Designing a nanobody against a Paenibacillus acyl carrier protein

Target, acyl carrier protein from Paenibacillus: MSNTLLAEITAYIVKLTGEEGLEPSDHLFESGLLTSLDVLDMISHLENTYGVELTDEDVDIQQFGTIAGLYELVNQKSGERQRNVGV

Starting nanobody, numbered sequentially along the chain: QVQLVESGGGLVQAGDSLRLACAASGITDDIFYIGWFRQAPGKEREYIARIYWVNGSTYYADSVKGRYTISRDNAKNTAYLQMNSLKPEDTANYYCAAAVSLSRPTSEEEYDYWGQGTQVTVSS

Folding the sequences together gives this model.
């Protein structure tokens, strides 16, 4: 059972928070592990690492506030980008 | 397509230990959780343990906490259930299950793939 994208996003969040026991649905902001000061770093990291562009609508606490939400967001944005390029 | 195969069941005496294995095969990249369940004759299936595959975080039901340990071997795509200090009431058919959802599963309805089961019988 290997998922490279999920493992990479998890490792990044562990680096930001210092918390290694995180599961994909754990709340990152409500728990106090991350704050609004981390949001710009998170946006920059996802865009630079995965070649995606994030809008204000993409930065939603329900999706941006969990590892699962970040994973799904990167998959959605990467799939849209690859499909548009292949046309 | 995921296949799960349990093994390691058998007949043991009270106080013995037994290790069950759950081997996963097929398209396993999206399996995030492995759970163990058991069903005694005439009873509903009981959720007894879970492991999050990526970091090894675990859950145990109170009925088995301290006696059972779930673990994983990523190289073999296999989860294990170590059962110590077995009692006659642990007699059941044991099932492993896999969840492809990133949401933490808390009930059998949230598990997507199931093994056929392995029988554990504990005599007094």
């Amino acid at each position: 059972m290997s998922n490279t994208l999920l493992a990479e996003i998890t490792a990044y969040i562990v680096k930001l928070t210092g918390e290694e026991g995180l599961e994909p649905s754990d709340h990152l902001f409500e728990s106090g592990l991350l704050t609004s000061l981390d949001v710009l770093d998170m946006i920059s990291h996802l865009e630079n690492t995965y070649g995606v562009e994030l809008t204000d609508e993409d930065v939603d606490i329900q999706q941006f506030g969990t590892i699962a939400g970040l994973y799904e967001l990167v998959n959605q944005k990467s799939g849209e980008r690859q499909r548009n390029v292949g046309v | 397509q995921v296949q799960l195969v349990e093994s390691g069941g058998g007949l043991v005496q009270a106080g013995d230990s037994l290790r069950l294995a759950c081997a996963a095969s097929g398209i396993t990249d999206d399996i995030f959780y492995i759970g163990w369940f058991r069903q005694a004759p005439g009873k509903e299936r009981e959720y007894i343990a879970r492991i999050y595959w990526v970091n090894g975080s675990t859950y145990y039901a109170d009925s088995v906490k301290g006696r059972y340990t779930i673990s994983r071997d990523n190289a073999k795509n296999t989860a294990y259930l170590q059962m110590n200090s077995l009692k006659p009431e642990d007699t059941a058919n044991y099932y492993c299950a896999a969840a492809v959802s990133l949401s933490r599963p808390t009930s059998e309805e949230e598990y997507d793939y199931w093994g056929q089961g392995t029988q554990v019988t504990v005599s007094s």

All structures and binding outcomes here are computed predictions, not measurements.

Round 1. Problem: The starting design is the first reference. How does it fare with Y33F/S57D, in CDR1 and CDR2? Solution: The pair is predicted to be very harmful, leaving no reliable placement on the target. Y33 hydrogen-bonded to target E23, and S57 lay against the same glutamate. Phenylalanine lacks the hydroxyl and aspartate brings a like charge, so either could be responsible.

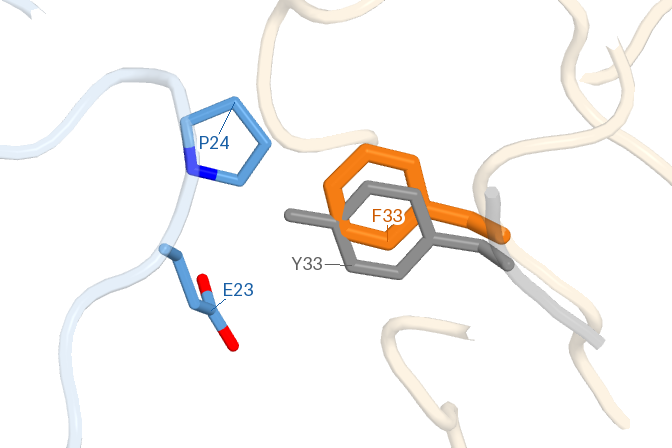
Y33F near target E23 and P24, with the old side chain gray, the new one orange and target residues blue. Throughout, dashed lines are the polar contacts of just the one model drawn; the description keeps to bonds found in a majority of the models.

Round 2. Problem: What follows from Y52H in CDR2 with L102A in CDR3? Solution: The modelled interface deteriorates sharply, and its arrangement becomes uncertain. Y52 rested on target E23 and P24, while L102 covered the largely hydrophobic patch of target L6, P24, A68 and Y71. Both replacements remove nonpolar surface, but their effects cannot be separated.

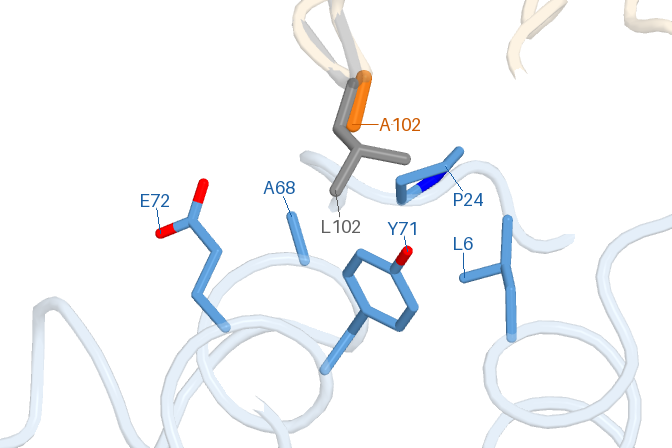
L102A laid onto the earlier pose, with target L6, P24, A68 and Y71.

Round 3. Problem: Does W53R in CDR2 make a difference? Solution: It is predicted to be harmless, though no better, so the reference stays. Arginine keeps tryptophan's contact with target M1 but not its hydrogen bond to that backbone. Binder T28 and I31 leave M1 and F32 leaves target N3, while R104 gains a backbone hydrogen bond with target S25. The indole appears dispensable.

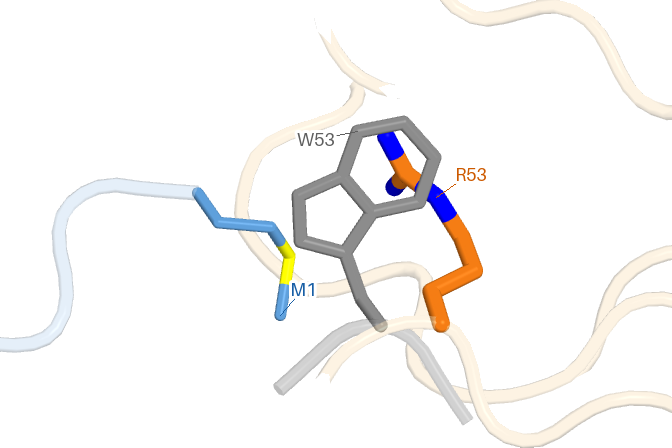
W53R beside target M1.

Round 4. Problem: What about Y52F/W53R, both in CDR2? Solution: This variant is far inferior by the score and cannot be placed with confidence. Y52 had touched target E23 and P24, and W53 target M1. Since W53R alone was tolerated, the cause is probably the lost hydroxyl in this setting, or the combination itself.

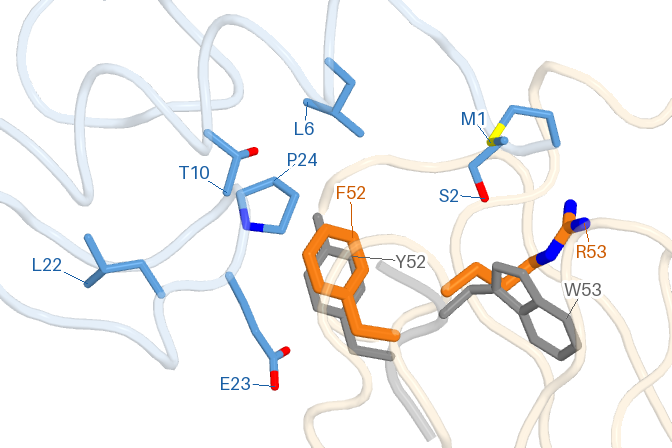
Y52F/W53R with target M1, L6, E23 and P24.

Round 5. Problem: How does F32A in CDR1 compare? Solution: The modelled interface improves, and F32A is carried forward in a new reference. Phenylalanine lay against target N3 and L6, whereas alanine only grazes L6. Binder Y52 now reaches L6 and hydrogen-bonds to target T10, and R104 bonds to target S25, although Y33 loses its packing against target E23. Removing the ring may let neighbouring loops settle closer.

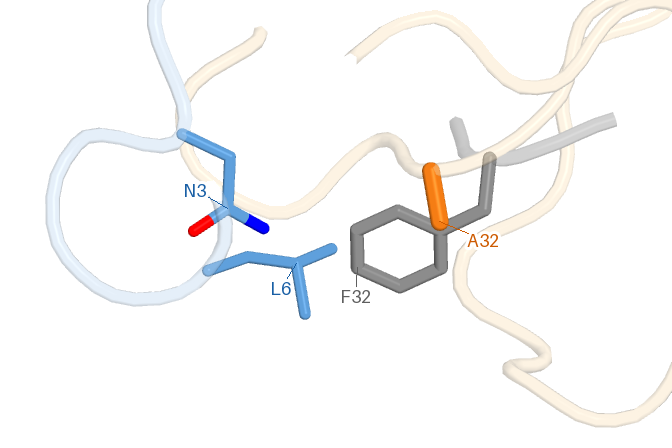
F32A beside target N3 and L6.

Round 6. Problem: What does Y33R do in CDR1? Solution: It is predicted to be very harmful, and no dependable complex emerges. Tyrosine donated a hydrogen bond to target E23. Arginine could in principle pair with that glutamate, but charge alone apparently cannot replace the shape and hydroxyl of tyrosine.

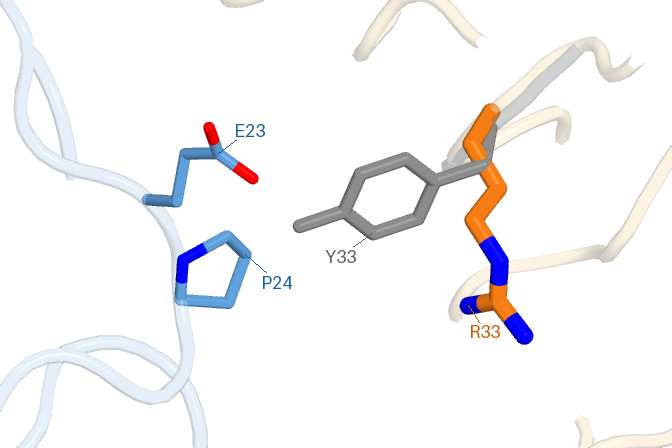
Y33R laid onto the earlier pose, with target E23 and P24.

Round 7. Problem: How does I34F in CDR1 fare? Solution: It is inferior by the score. Both side chains touch target M1, and the only loss is the hydrogen bond from binder R104 to target S25. The larger ring may nudge the loops, but the contacts give no clear explanation.

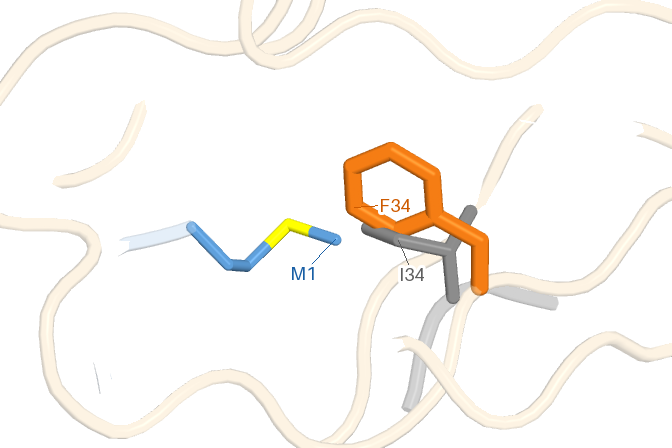
I34F beside target M1.

Round 8. Problem: What results from I31V in CDR1 with N55D in CDR2? Solution: The modelled interface deteriorates greatly. I31 lay against target M1, while the shorter valine merely brushes target N3. N55 hydrogen-bonded to the backbone of target E20 and L22, but aspartate only skims G21 and L22. Binder S57 also leaves target E23. Either replacement could account for the decline.

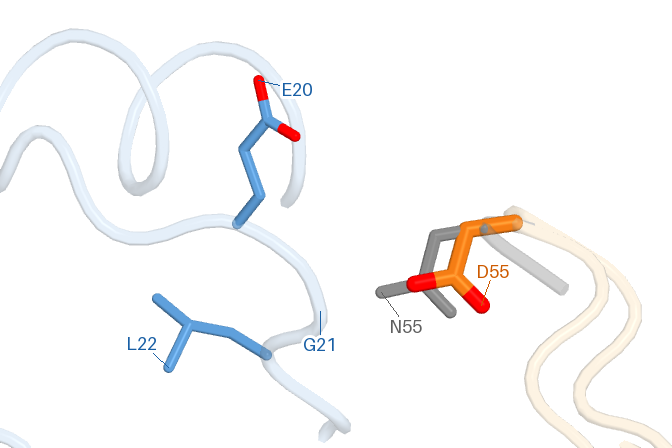
N55D beside target E20, G21 and L22.

Round 9. Problem: What is the effect of D30Q/I31N in CDR1? Solution: By the score, the pair is much inferior. Position 30 is marginal before and after, but N31 trades target M1 for L6. Binder T28 and I34 also leave M1, and D29 loses a backbone hydrogen bond with target N3. Y33 regains packing against target E23, yet the loosened hold on the target's N-terminus probably outweighs it.

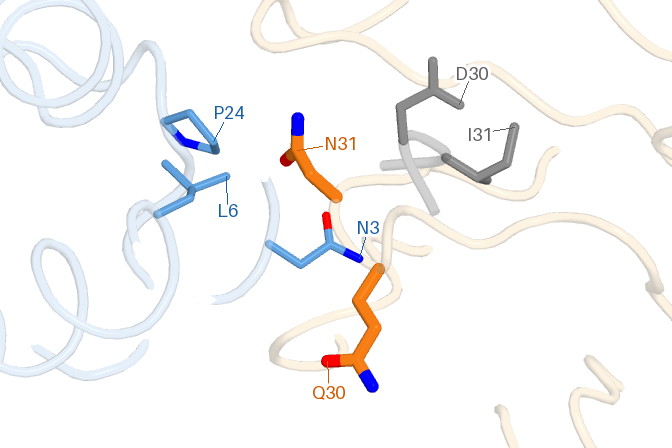
D30Q/I31N with target N3, L6 and P24, the old binder laid onto the new pose.

Round 10. Problem: What happens with Y52G in CDR2? Solution: Glycine is predicted to be very harmful, leaving the binding arrangement unresolved. Y52 spanned target L6, E23 and P24 and hydrogen-bonded to T10. Glycine offers no side chain for that surface and may also loosen the loop.

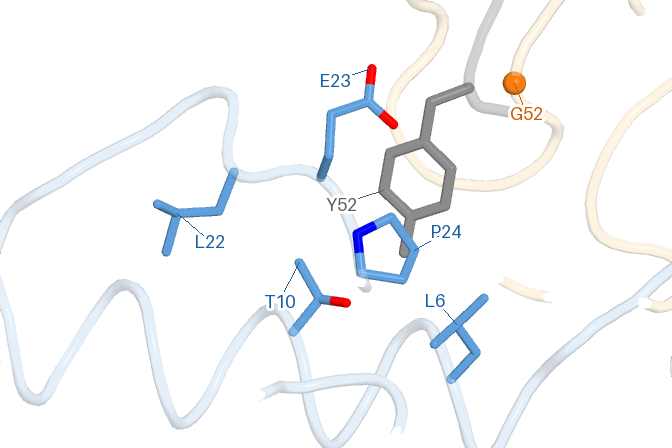
Y52G with target L6, T10, E23 and P24.

Round 11. Problem: And Y52S at the same CDR2 position? Solution: The modelled interface deteriorates severely, again with no trustworthy placement. Serine has a hydroxyl but is too short to cover target L6, E23 and P24 as tyrosine did. This suggests that the ring matters.

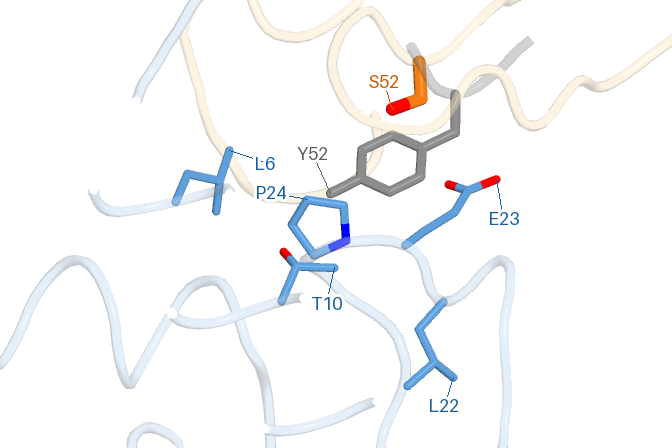
Y52S with target L6, T10, E23 and P24.

Round 12. Problem: How does I31H in CDR1 perform? Solution: It is far inferior by the score. Like asparagine, histidine moves from target M1 to L6, with the same losses at binder T28, D29 and I34 and the same gain at Y33. A single replacement reproduces the pattern of round 9, suggesting that nonpolar isoleucine helps seat the methionine.

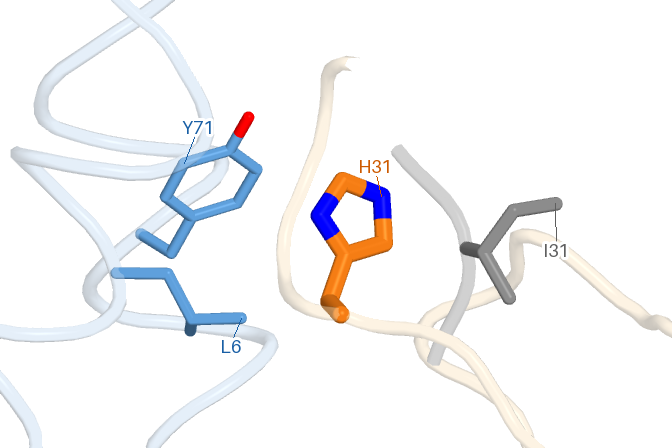
I31H with target L6 and Y71, the old binder laid onto the new pose.

Round 13. Problem: What does S57Y in CDR2 bring? Solution: It is predicted to be very harmful. Tyrosine keeps serine's contact with target E23 and adds G21, and binder R50 gains a salt bridge with E23. These gains do not explain the result, though the ring may be too bulky here.

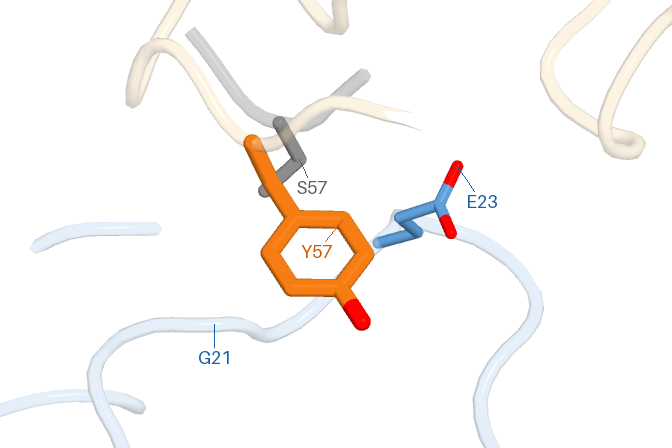
S57Y beside target G21 and E23.

Round 14. Problem: How does L102P in CDR3 compare? Solution: The modelled interface deteriorates markedly. Proline still touches target L6, P24, A68 and Y71, and adds E72. However, binder R104 stops packing against target E23 and bonds to S25 through the backbone instead, while D29 loses its bond with target N3. Proline's rigid backbone may distort the loop.

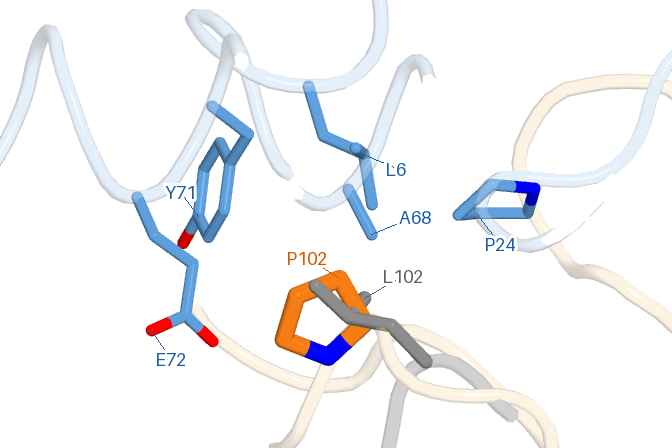
L102P with target L6, P24, A68, Y71 and E72.

Round 15. Problem: What comes of Y52F/W53A in CDR2? Solution: The pair is predicted to be helpful and joins F32A in the new reference. F52 still covers target L6, E23 and P24 but loses the bond to T10, and A53 gives up target M1. Binder D29 switches from target N3 to S2, touching it and hydrogen-bonding to its backbone, and Y33 packs against E23 again. The T28 contact with M1 and the R104 bond to S25 disappear. Neither replacement can be credited alone, but the contrast with round 4 suggests that F52 depends on its surroundings, now alanines at 32 and 53.

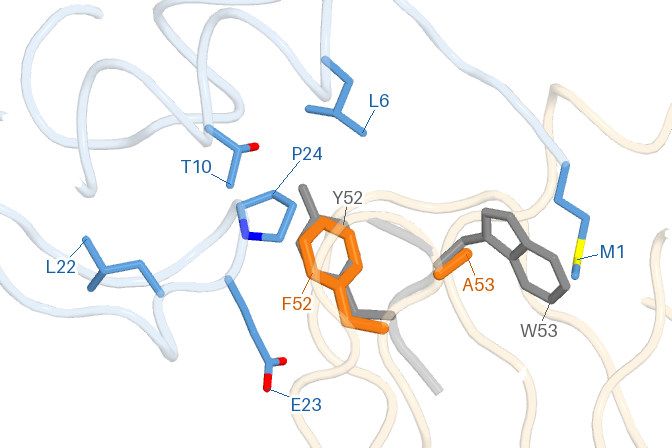
Y52F/W53A with target M1, L6, T10, E23 and P24.

Round 16. Problem: What is the result of L102D in CDR3? Solution: The variant is far inferior by the score, with no credible docking. Leucine covered target L6, P24, A68 and Y71. Burying a carboxylate against this nonpolar patch probably costs too much lost hydration.

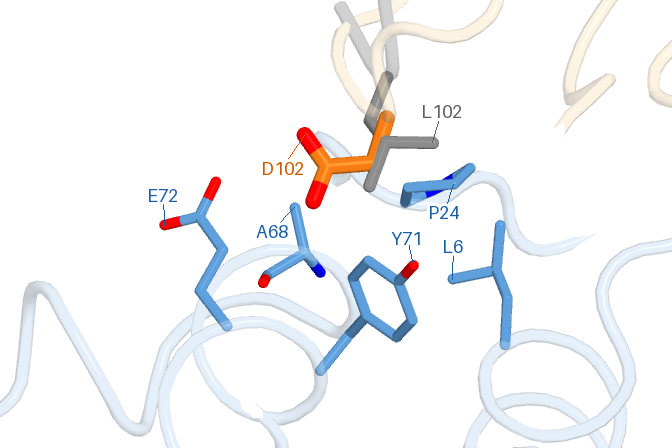
L102D with target L6, P24, A68 and Y71.

Round 17. Problem: Does P105G in CDR3 matter? Solution: It is predicted to be very harmful. Neither residue makes lasting contact with the target, yet the binder shifts, D29 leaves target S2 and Y33 loses its packing against target E23. Proline probably holds CDR3 in shape.

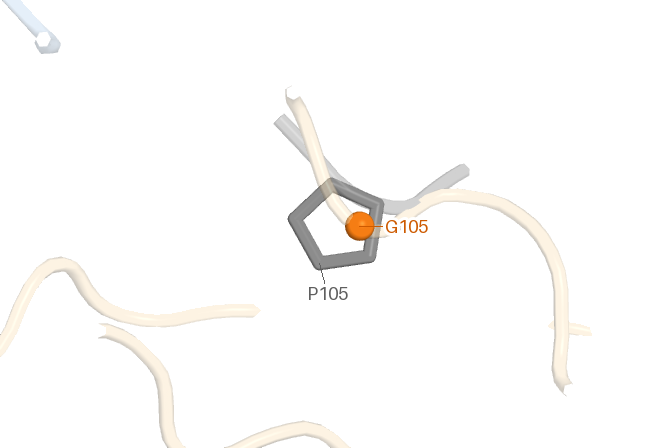
P105G, with no target residue close enough to be drawn.

Round 18. Problem: What does N55D in CDR2 do alone? Solution: The modelled interface deteriorates steeply. The hydrogen bonds to the backbone of target E20 and L22 give way to glancing contacts with T10, G21 and L22. Binder S57 loses a hydrogen bond to target E23, and framework R72 leaves target M1. Aspartate cannot donate to backbone carbonyls as asparagine can, and the nearby glutamates probably repel it.

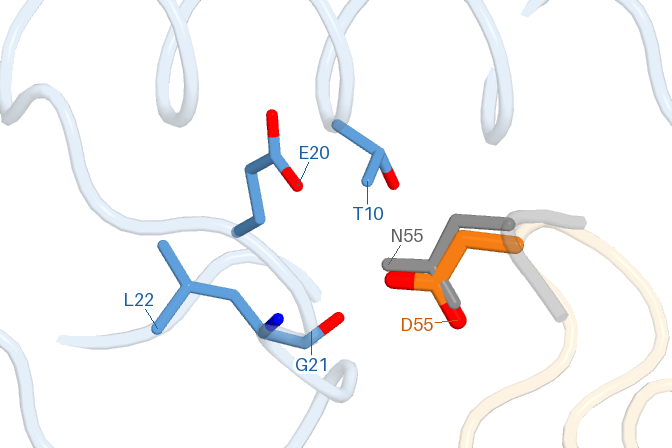
N55D with target T10, E20, G21 and L22.

Round 19. Problem: How does D29S in CDR1 fare with N55L in CDR2? Solution: The pair is inferior by the score. S29 loses the hydrogen bond to target S2 and only brushes S2 and N3. L55 swaps the backbone bonds for nonpolar contact with target T10, V14 and L22. Binder T28 returns to target M1, but S57 loses its bond to target E23. The new packing seems not to repay the lost bonds, though neither replacement is isolated.

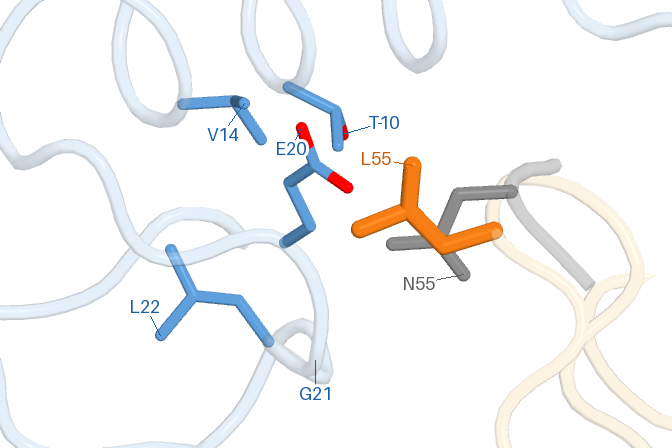
N55L with target T10, V14, E20 and L22.

The best design is the reference from round 15, carrying F32A/Y52F/W53A. It is far superior to the start by the score, and its predicted interface is moderately confident.

Final sequence: QVQLVESGGGLVQAGDSLRLACAASGITDDIAYIGWFRQAPGKEREYIARIFAVNGSTYYADSVKGRYTISRDNAKNTAYLQMNSLKPEDTANYYCAAAVSLSRPTSEEEYDYWGQGTQVTVSS

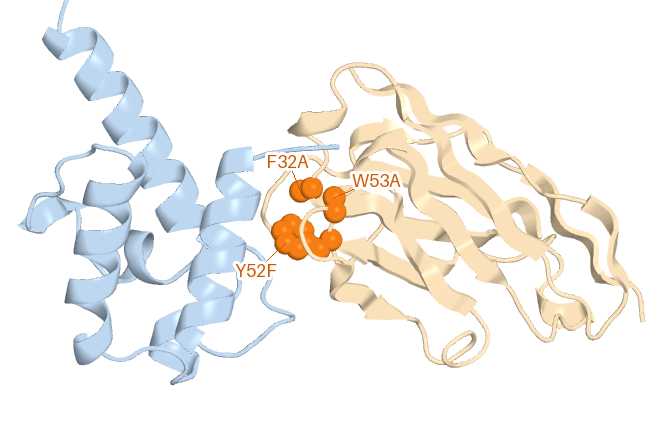
The whole final complex, with the target pale blue, the binder pale orange and side chains that differ from the start as orange spheres.

Against this target, the predictions favor nonpolar cover for L6 and P24, supplied by an aromatic ring at binder position 52 and leucine at 102, which also reaches target A68 and Y71. Binder V54 adds contact with target L6, A7 and T10. The target's acidic loop suits well-placed hydrogen-bond donors: Y33 and a small S57 for E23, N55 for the backbone of E20 and L22, and R104 for salt bridges with E23 and D26. At the target's N-terminus, M1 is held by binder I31 and I34 with framework R72, N74 and N77, while D29 bonds to S2.

The predictions also favor alanine at binder position 32, alanine at 53 when paired with F52, and proline at 105. They argue against tiny residues at 52, polar ones at 31, arginine at 33, bulky rings at 34 or 57, aspartate at 55 or 102, and proline at 102.